A glutamate on an exposed loop was the most distinctive residue of this site, offering a negative charge, hydrogen-bond acceptors and an accessible backbone all in one place. It belonged to the target, an AsnC family transcriptional regulator from Ahrensia, possibly represented here by a single domain.

Target sequence: MQCVFVQIRCKPGTGYEVADEIAKREIHSELYSTSGDYDLLMKMYLAEDKDIGKFINDHVLDIKGIERTYTTLTFKAF

The starting design was a 78-residue minibinder: SRRRARIRELLRSFIRRARRFLREAGADEYARRAIEAGARIARNSSGLSVQEVSARLDSLLSRVTDGAARGEPVDYDQ

Modelled complex:
């Protein structure tokens, strides 16, 4: 299992719609609204054989309202 | 009522996500215990907002998935 964090920037006024679509797709383990340059923070898990970049491109970036994402890989939980 | 229906939706989403994340990792016993613990959170949700229930279910999903990935015991209690 790969644990990945994705920060999501939404078009103005679309944050709830994007969050709702993420919830419908059930791709997250946790989802938060955040301050700063990004609007949402998503934690998710992928099987070890999955390409993270391809998954984001195929299953996240096509959500209407998303302007950009920033993906952070994790290697160890302390 | 609407609150109870929303909590039921949250639990069903949690169950689907737990099955997807944990069974894909071959962690069926973790999945079974997570589903039982999630059901307890939903049943014992008196006095919690819908958002608090959602947060508890998401936290449980993350803890169980992290524990399964590391082969470690999980605290399934609140």
């Amino acid at each position: 299992m790969q644990c990945v964090f994705v920060q999501i920037r939404c078009k103005p006024g679309t944050g709830y719609e994007v969050a709702d679509e993420i919830a419908k797709r059930e791709i997250h383990s946790e989802l938060y609204s955040t301050s700063g340059d990004y609007d949402l923070l998503m934690k998710m898990y992928l099987a070890e054989d999955k390409d993270i970049g391809k998954f984001i491109n195929d299953h996240v970036l096509d959500i209407k309202g998303i302007e950009r994402t920033y993906t952070t890989l994790t290697f160890k939980a302390f | 009522s609407r609150r109870r229906a929303r909590i039921r939706e949250l639990l069903r989403s949690f169950i689907r996500r737990a099955r997807r994340f944990l069974r894909e990792a071959g962690a069926d016993e973790y999945a079974r215990r997570a589903i039982e613990a999630g059901a307890r959170i939903a049943r014992n949700s008196s006095g919690l907002s819908v958002q608090e229930v959602s947060a508890r279910l998401d936290s449980l999903l993350s803890r169980v998935t992290d524990g399964a990935a590391r082969g470690e015991p999980v605290d399934y209690d609140q």

All structures and binding outcomes described here came from computation, not from measurement.

In the starting model, the binder's helix 1 faced that glutamate, E26, and the nearby H28. The binder's helix 3 lay against the target's strand residues S29, E30, K43 and Y45. Each variant below carried one swap in the binder and was compared with the current lead, the best design up to that point.

## Variant 1: D66G

D66G made the binder a weaker predicted partner for the target. In helix 3, D66 had formed a salt bridge with the target's K43 and a hydrogen bond with Y45. Glycine can supply neither and tends to loosen a helix, and either effect may explain why no reliable complex emerged. The starting design remained the lead.

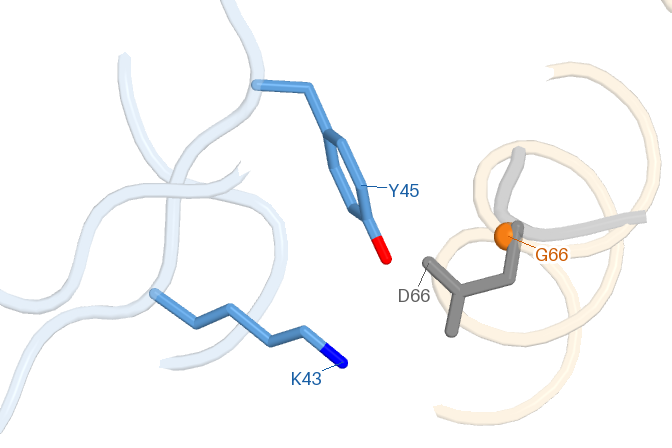
The D66G swap near target K43 and Y45, with the old side chain in gray, the new in orange and target residues in blue. Only one of the repeated predictions is pictured each time, with dashes for its possible hydrogen bonds; a bond that most other predictions lack is treated as absent in the text.

## Variant 2: T65L

The predicted affinity with T65L exceeded that of the current lead. T65, in helix 3, had rested against the target's Y45, and leucine kept that contact while also reaching M1. A longer nonpolar side chain probably suited these greasy surfaces, even though the binder's F21 lost its packing against H28 and S29. T65L was carried forward.

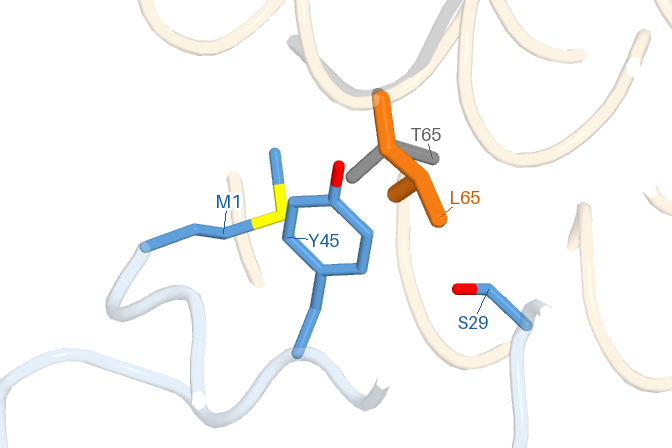
T65L beside target M1, S29 and Y45.

## Variant 3: R20E

R20E gave a far worse binder in the prediction. From helix 1, R20 had donated a hydrogen bond to the backbone of the target's E26. Glutamate cannot donate that bond and probably repelled the E26 side chain as well. The binder could no longer be placed with confidence, and the swap was dropped.

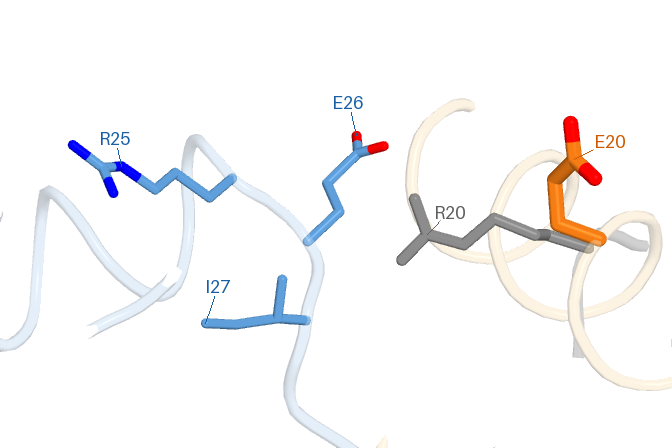
R20E beside target R25, E26 and I27.

## Variant 4: D58A

The D58A variant was expected to bind more weakly than the current lead. D58, in helix 3, had packed against the target's S29 and E30, whereas alanine made no lasting contact. The binder's F21 regained H28, but the hydrogen bonds from R17 to H28 and from S62 to S29 were lost. A longer side chain at 58 may have helped seat its neighbours, so aspartate stayed.

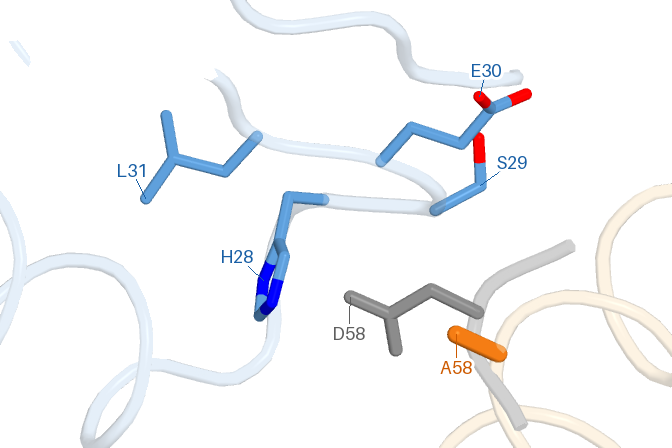
D58A beside target H28, S29, E30 and L31.

## Variant 5: L65Y

When L65Y was introduced into the current lead, predicted binding declined sharply. Leucine had lain against the target's M1 and Y45, but tyrosine yielded no trustworthy pose. Its rigid ring and polar tip may have fitted this spot less well than a flexible aliphatic chain. Leucine was retained.

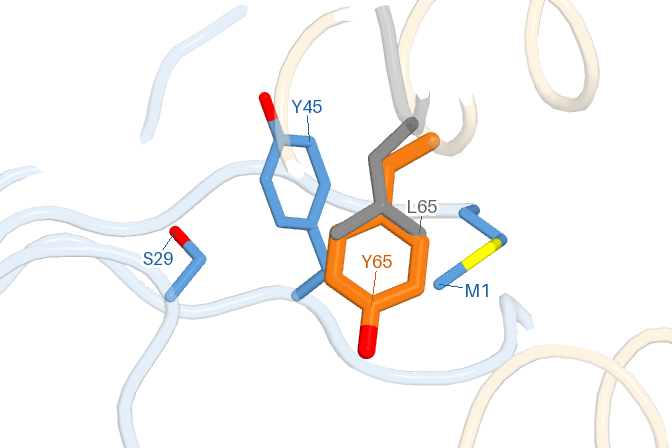
L65Y beside target M1, S29 and Y45.

## Variant 6: S62Q

S62Q made the design bind much worse in the model. S62, in helix 3, had hydrogen-bonded to the target's S29 and E30 while fitting closely against E30. Glutamine can also form hydrogen bonds, but it was probably too long for so close an approach. The docking became uncertain, and serine stayed.

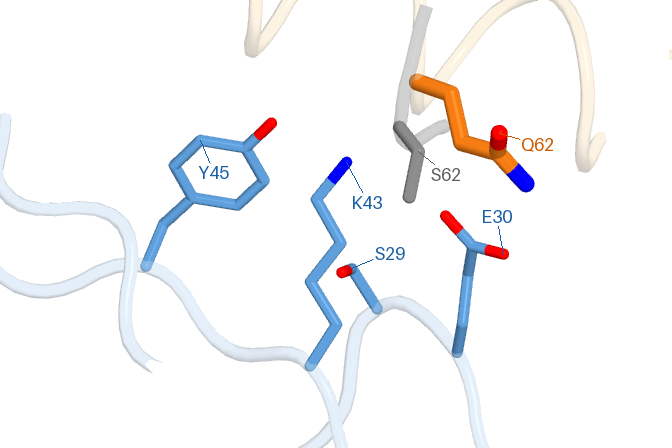
S62Q among target S29, E30, K43 and Y45.

## Variant 7: L22V

The computed affinity with L22V trailed that of the current lead. L22, in helix 1, had only grazed the target's M1, and valine had no persistent contact. M1 also exchanged binder partners, from L65 to F21. These small shifts did not clearly explain the decline, although valine's poorer fit in helices may have contributed. The lead was unchanged.

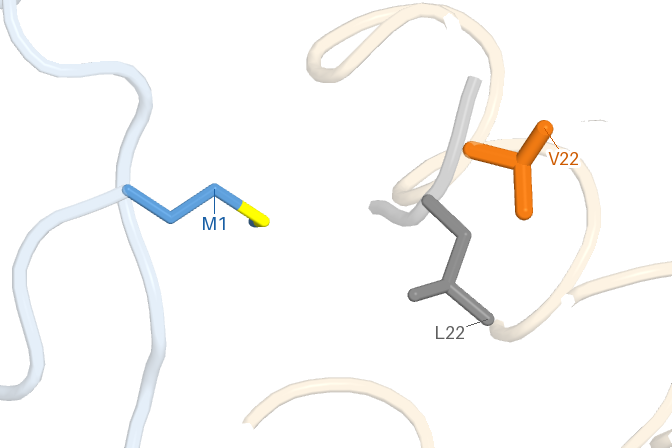
L22V near target M1.

## Variant 8: A68L

A68L produced a worse predicted binder. At this helix 3 position, alanine and leucine alike merely brushed the target's M1, and the binder's L65 lost its hold on that methionine. The extra bulk thus added no real packing and may have disturbed the local fit. The swap was set aside.

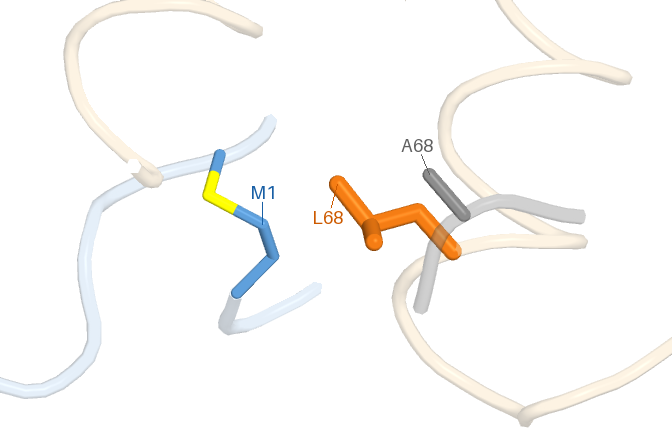
A68L near target M1.

## Variant 9: S13Y

The S13Y variant was predicted to bind far more weakly than the current lead. S13, in helix 1, had hydrogen-bonded to the target's E26. Tyrosine also carries a hydroxyl, but at the end of a large ring, which probably overshot the glutamate or crowded its loop. No convincing arrangement was found, and serine was kept.

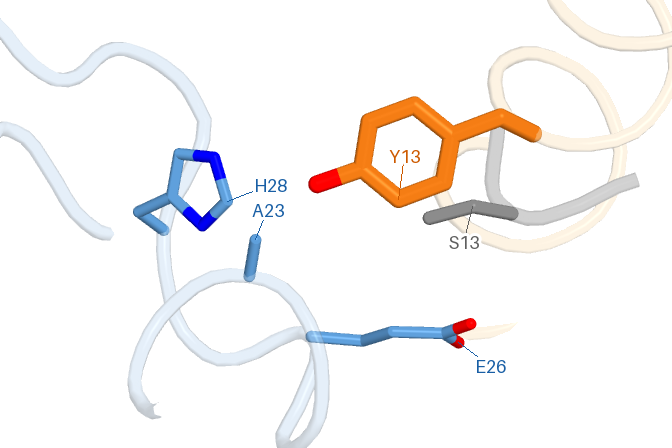
S13Y beside target A23, E26 and H28.

## Variant 10: D66Y

With D66Y in the current lead, modelled binding fell steeply. Tyrosine removed the charge that had paired with the target's K43 and replaced the compact group that had hydrogen-bonded to Y45. The complex was left poorly defined, suggesting that an aromatic ring was no substitute for a short polar acceptor. Aspartate stayed.

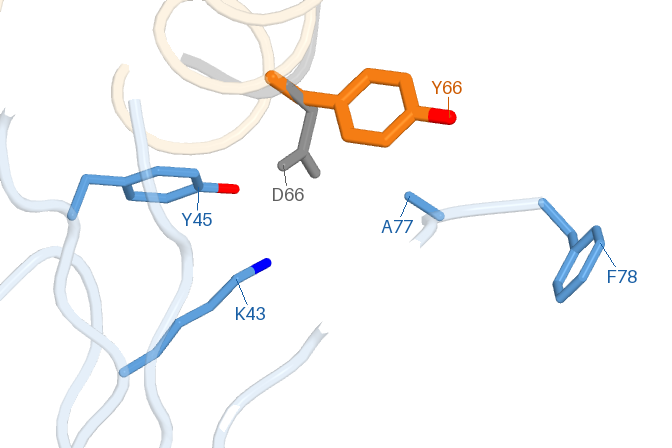
D66Y among target K43, Y45, A77 and F78.

## Variant 11: R16D

R16D made the binder far worse by prediction. R16, in helix 1, had formed a salt bridge with the target's E26. Aspartate put a like charge in its place, presumably turning attraction into repulsion, and the model settled on no dependable pose. As at position 20, an acid was unwelcome near this loop, and arginine was retained.

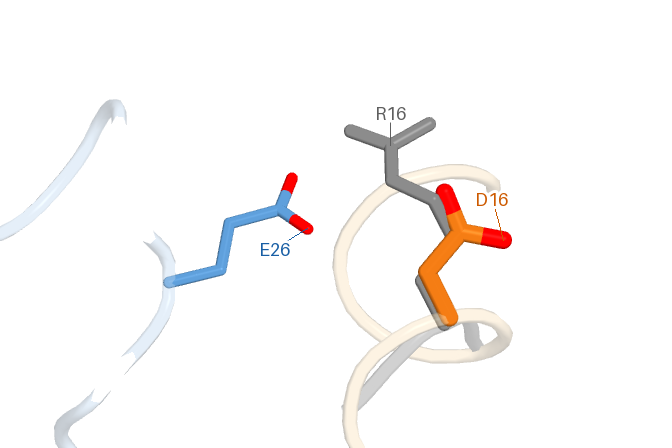
R16D opposite target E26.

## Variant 12: D58N

The predicted affinity conferred by D58N surpassed that of the current lead. Asparagine packed against the target's S29 and E30 just as aspartate had, while the binder's L65 lost contact with M1. The likely benefit was electrostatic: asparagine kept the shape that alanine had lacked but removed a negative charge beside E30. The lead now carried T65L/D58N.

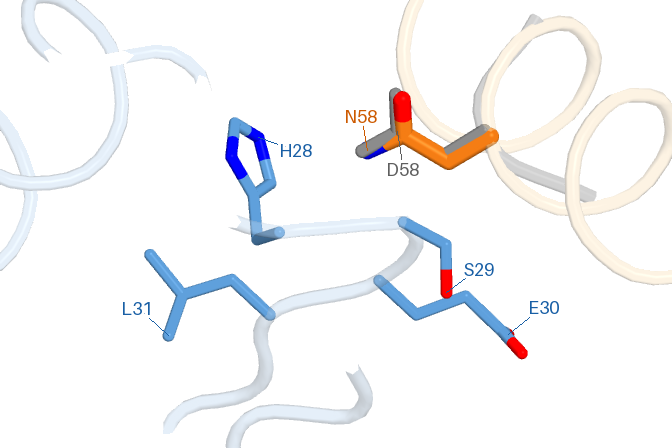
D58N beside target H28, S29, E30 and L31.

## Variant 13: D66V

D66V gave a much poorer binder in the calculation. In this lead, D66 hydrogen-bonded to the target's Y45 and packed against it, without the earlier salt bridge to K43. Valine, with no hydrogen-bonding side chain, left the binder's placement unresolved. Like glycine and tyrosine, it probably failed to reproduce the short-range bond to Y45, and it was discarded.

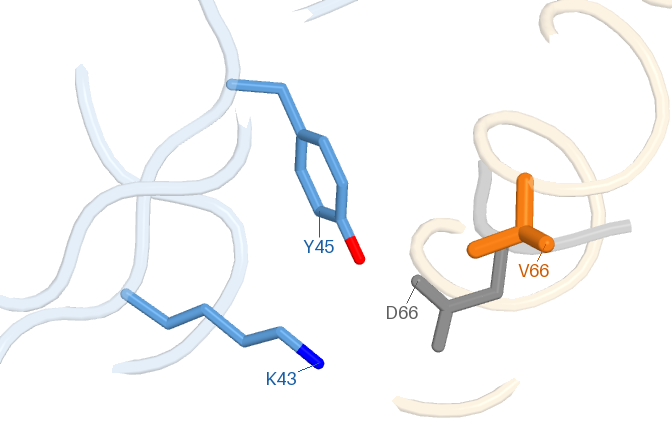
D66V beside target K43 and Y45.

## Variant 14: S62D

The S62D variant was expected to bind far less well than the current lead. S62 had hydrogen-bonded to the target's S29 and E30 and, through a backbone interaction, to Y45. Aspartate gave no credible complex, plausibly because it forced a larger, negative group against E30. Taken with glutamine, this pointed to a need for a small hydroxyl, and serine remained.

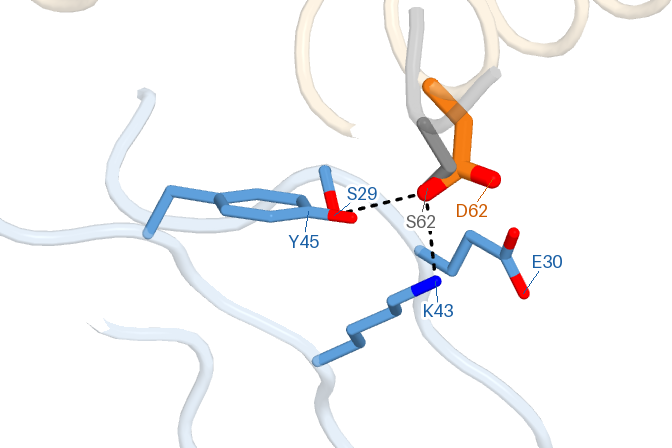
S62D among target S29, E30, K43 and Y45.

## Variant 15: A55L

When A55L entered the current lead, predicted binding improved. Alanine at this helix 3 position had made no consistent contact, but leucine reached the target's Y32. Covering an aromatic side chain with a nonpolar one probably extended the interface usefully along the strand. The lead became T65L/D58N/A55L.

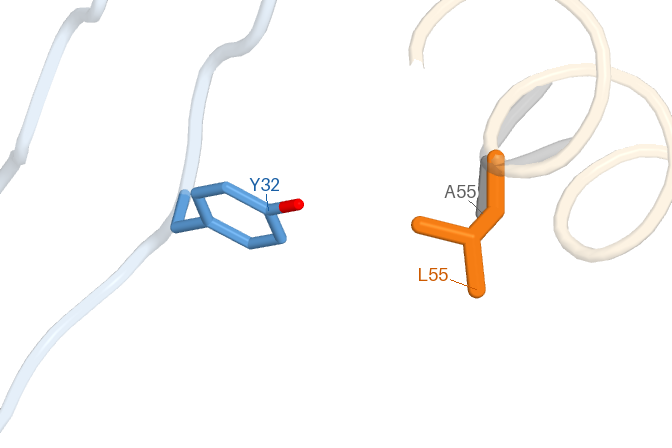
A55L beside target Y32.

## Variant 16: S13R

S13R greatly weakened the binder's predicted hold on the target. It replaced the serine that hydrogen-bonded to the target's E26, and no reliable pose resulted. Arginine's charge complements glutamate, so size was the likelier problem, as with tyrosine. Crowding of positive charge with the binder's R16 and R17 may have added to it. The lead kept S13.

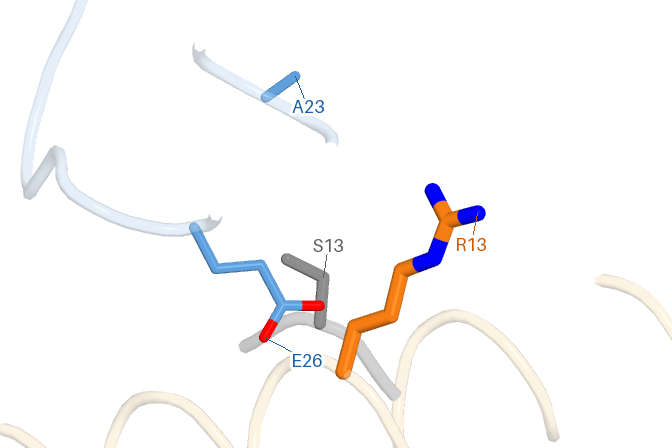
S13R beside target A23 and E26.

## Variant 17: L65Y in the updated lead

The modelled affinity with L65Y fell below that of the current lead. Leucine had packed against the target's Y45, and this time tyrosine found a pose, touching both Y45 and S29. The added contact did not account for the decline, but both tests suggested that leucine's shape suited the position better. Leucine stayed.

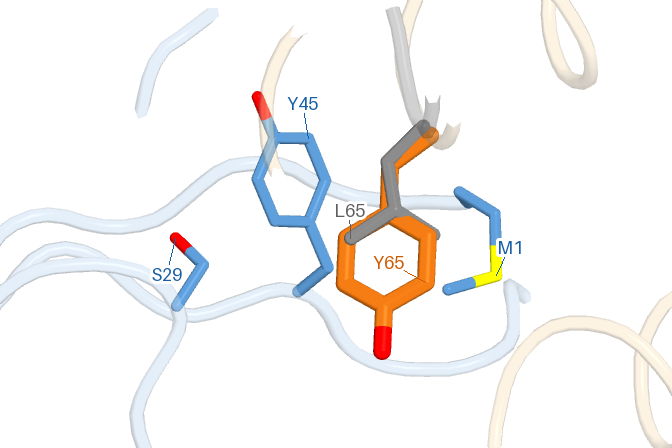
L65Y in the updated lead, beside target M1, S29 and Y45.

## Variant 18: F21M

F21M brought essentially no change in predicted binding. F21, in helix 1, had by now come to rest on the target's I27, whereas methionine lightly skimmed M1, E26, I27 and H28. Diffuse contact from a flexible chain apparently served about as well as the ring. With no clear gain, phenylalanine was retained.

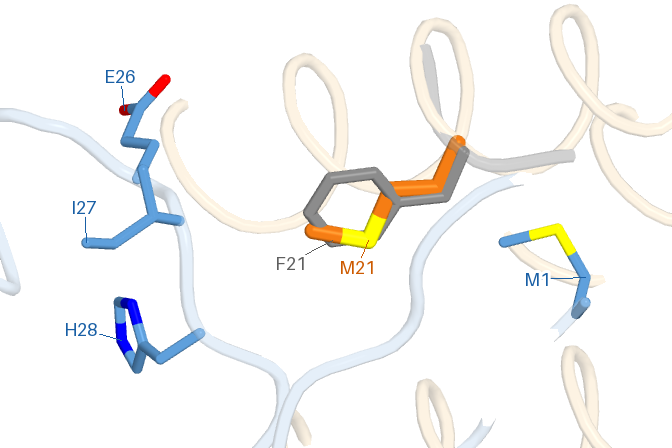
F21M among target M1, E26, I27 and H28.

## Variant 19: L55I

The L55I variant was predicted to bind on par with the current lead. Leucine had packed against the target's Y32, but isoleucine made no steady contact. The contacts did not explain the tie, which cautioned against crediting the earlier gain at 55 entirely to Y32. Leucine was kept.

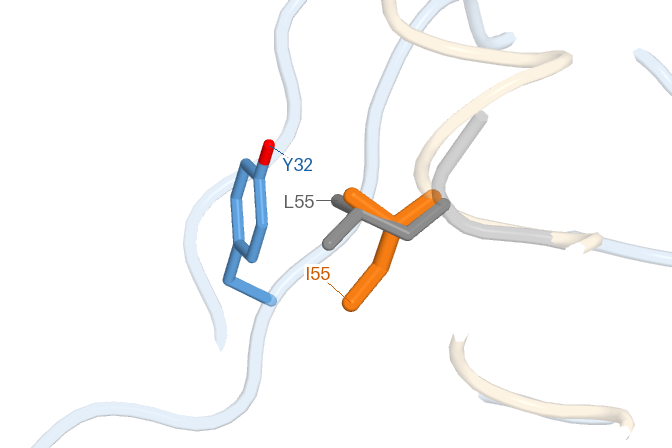
L55I near target Y32.

## What the target wanted from a binder

The best design overall carried T65L/D58N/A55L. It was predicted to bind far better than the starting design, with a confidently modelled interface.

Final sequence: SRRRARIRELLRSFIRRARRFLREAGADEYARRAIEAGARIARNSSGLSVQEVSLRLNSLLSRVLDGAARGEPVDYDQ

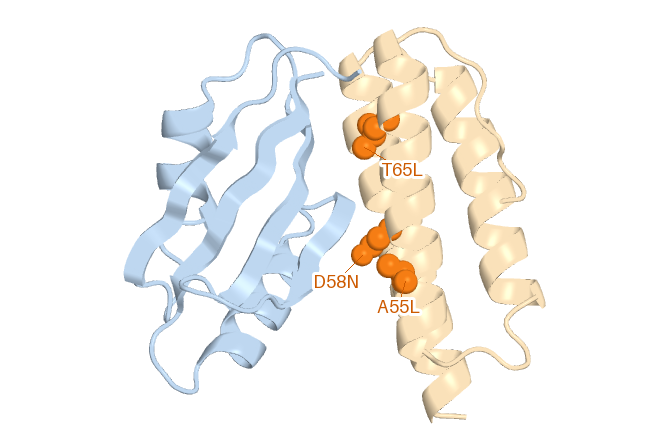
The whole final complex, with the target in pale blue, the binder in pale orange and the side chains changed from the start as orange spheres.

On helix 1, the predictions favored hydrogen-bond donors around the target's E26: a small serine at 13 and arginines at 16 and 20. The binder's R17 engaged E26 and H28, though it was never varied. Position 21 accepted phenylalanine or methionine, and leucine was preferred to valine at 22.

On helix 3, they favored neutral asparagine at 58 and a small serine at 62, both facing the target's S29 and E30. The target's Y45 was best served by leucine at 65 and aspartate at 66. At 55, near Y32, leucine improved on alanine, and isoleucine did about as well.

The predictions disfavored acids facing E26 or E30, larger side chains at 13 and 62, alanine at 58, tyrosine at 65, leucine at 68 and every tested replacement of D66. Overall, they favored a closely fitted polar network, supported by medium-sized aliphatic side chains near the target's tyrosines.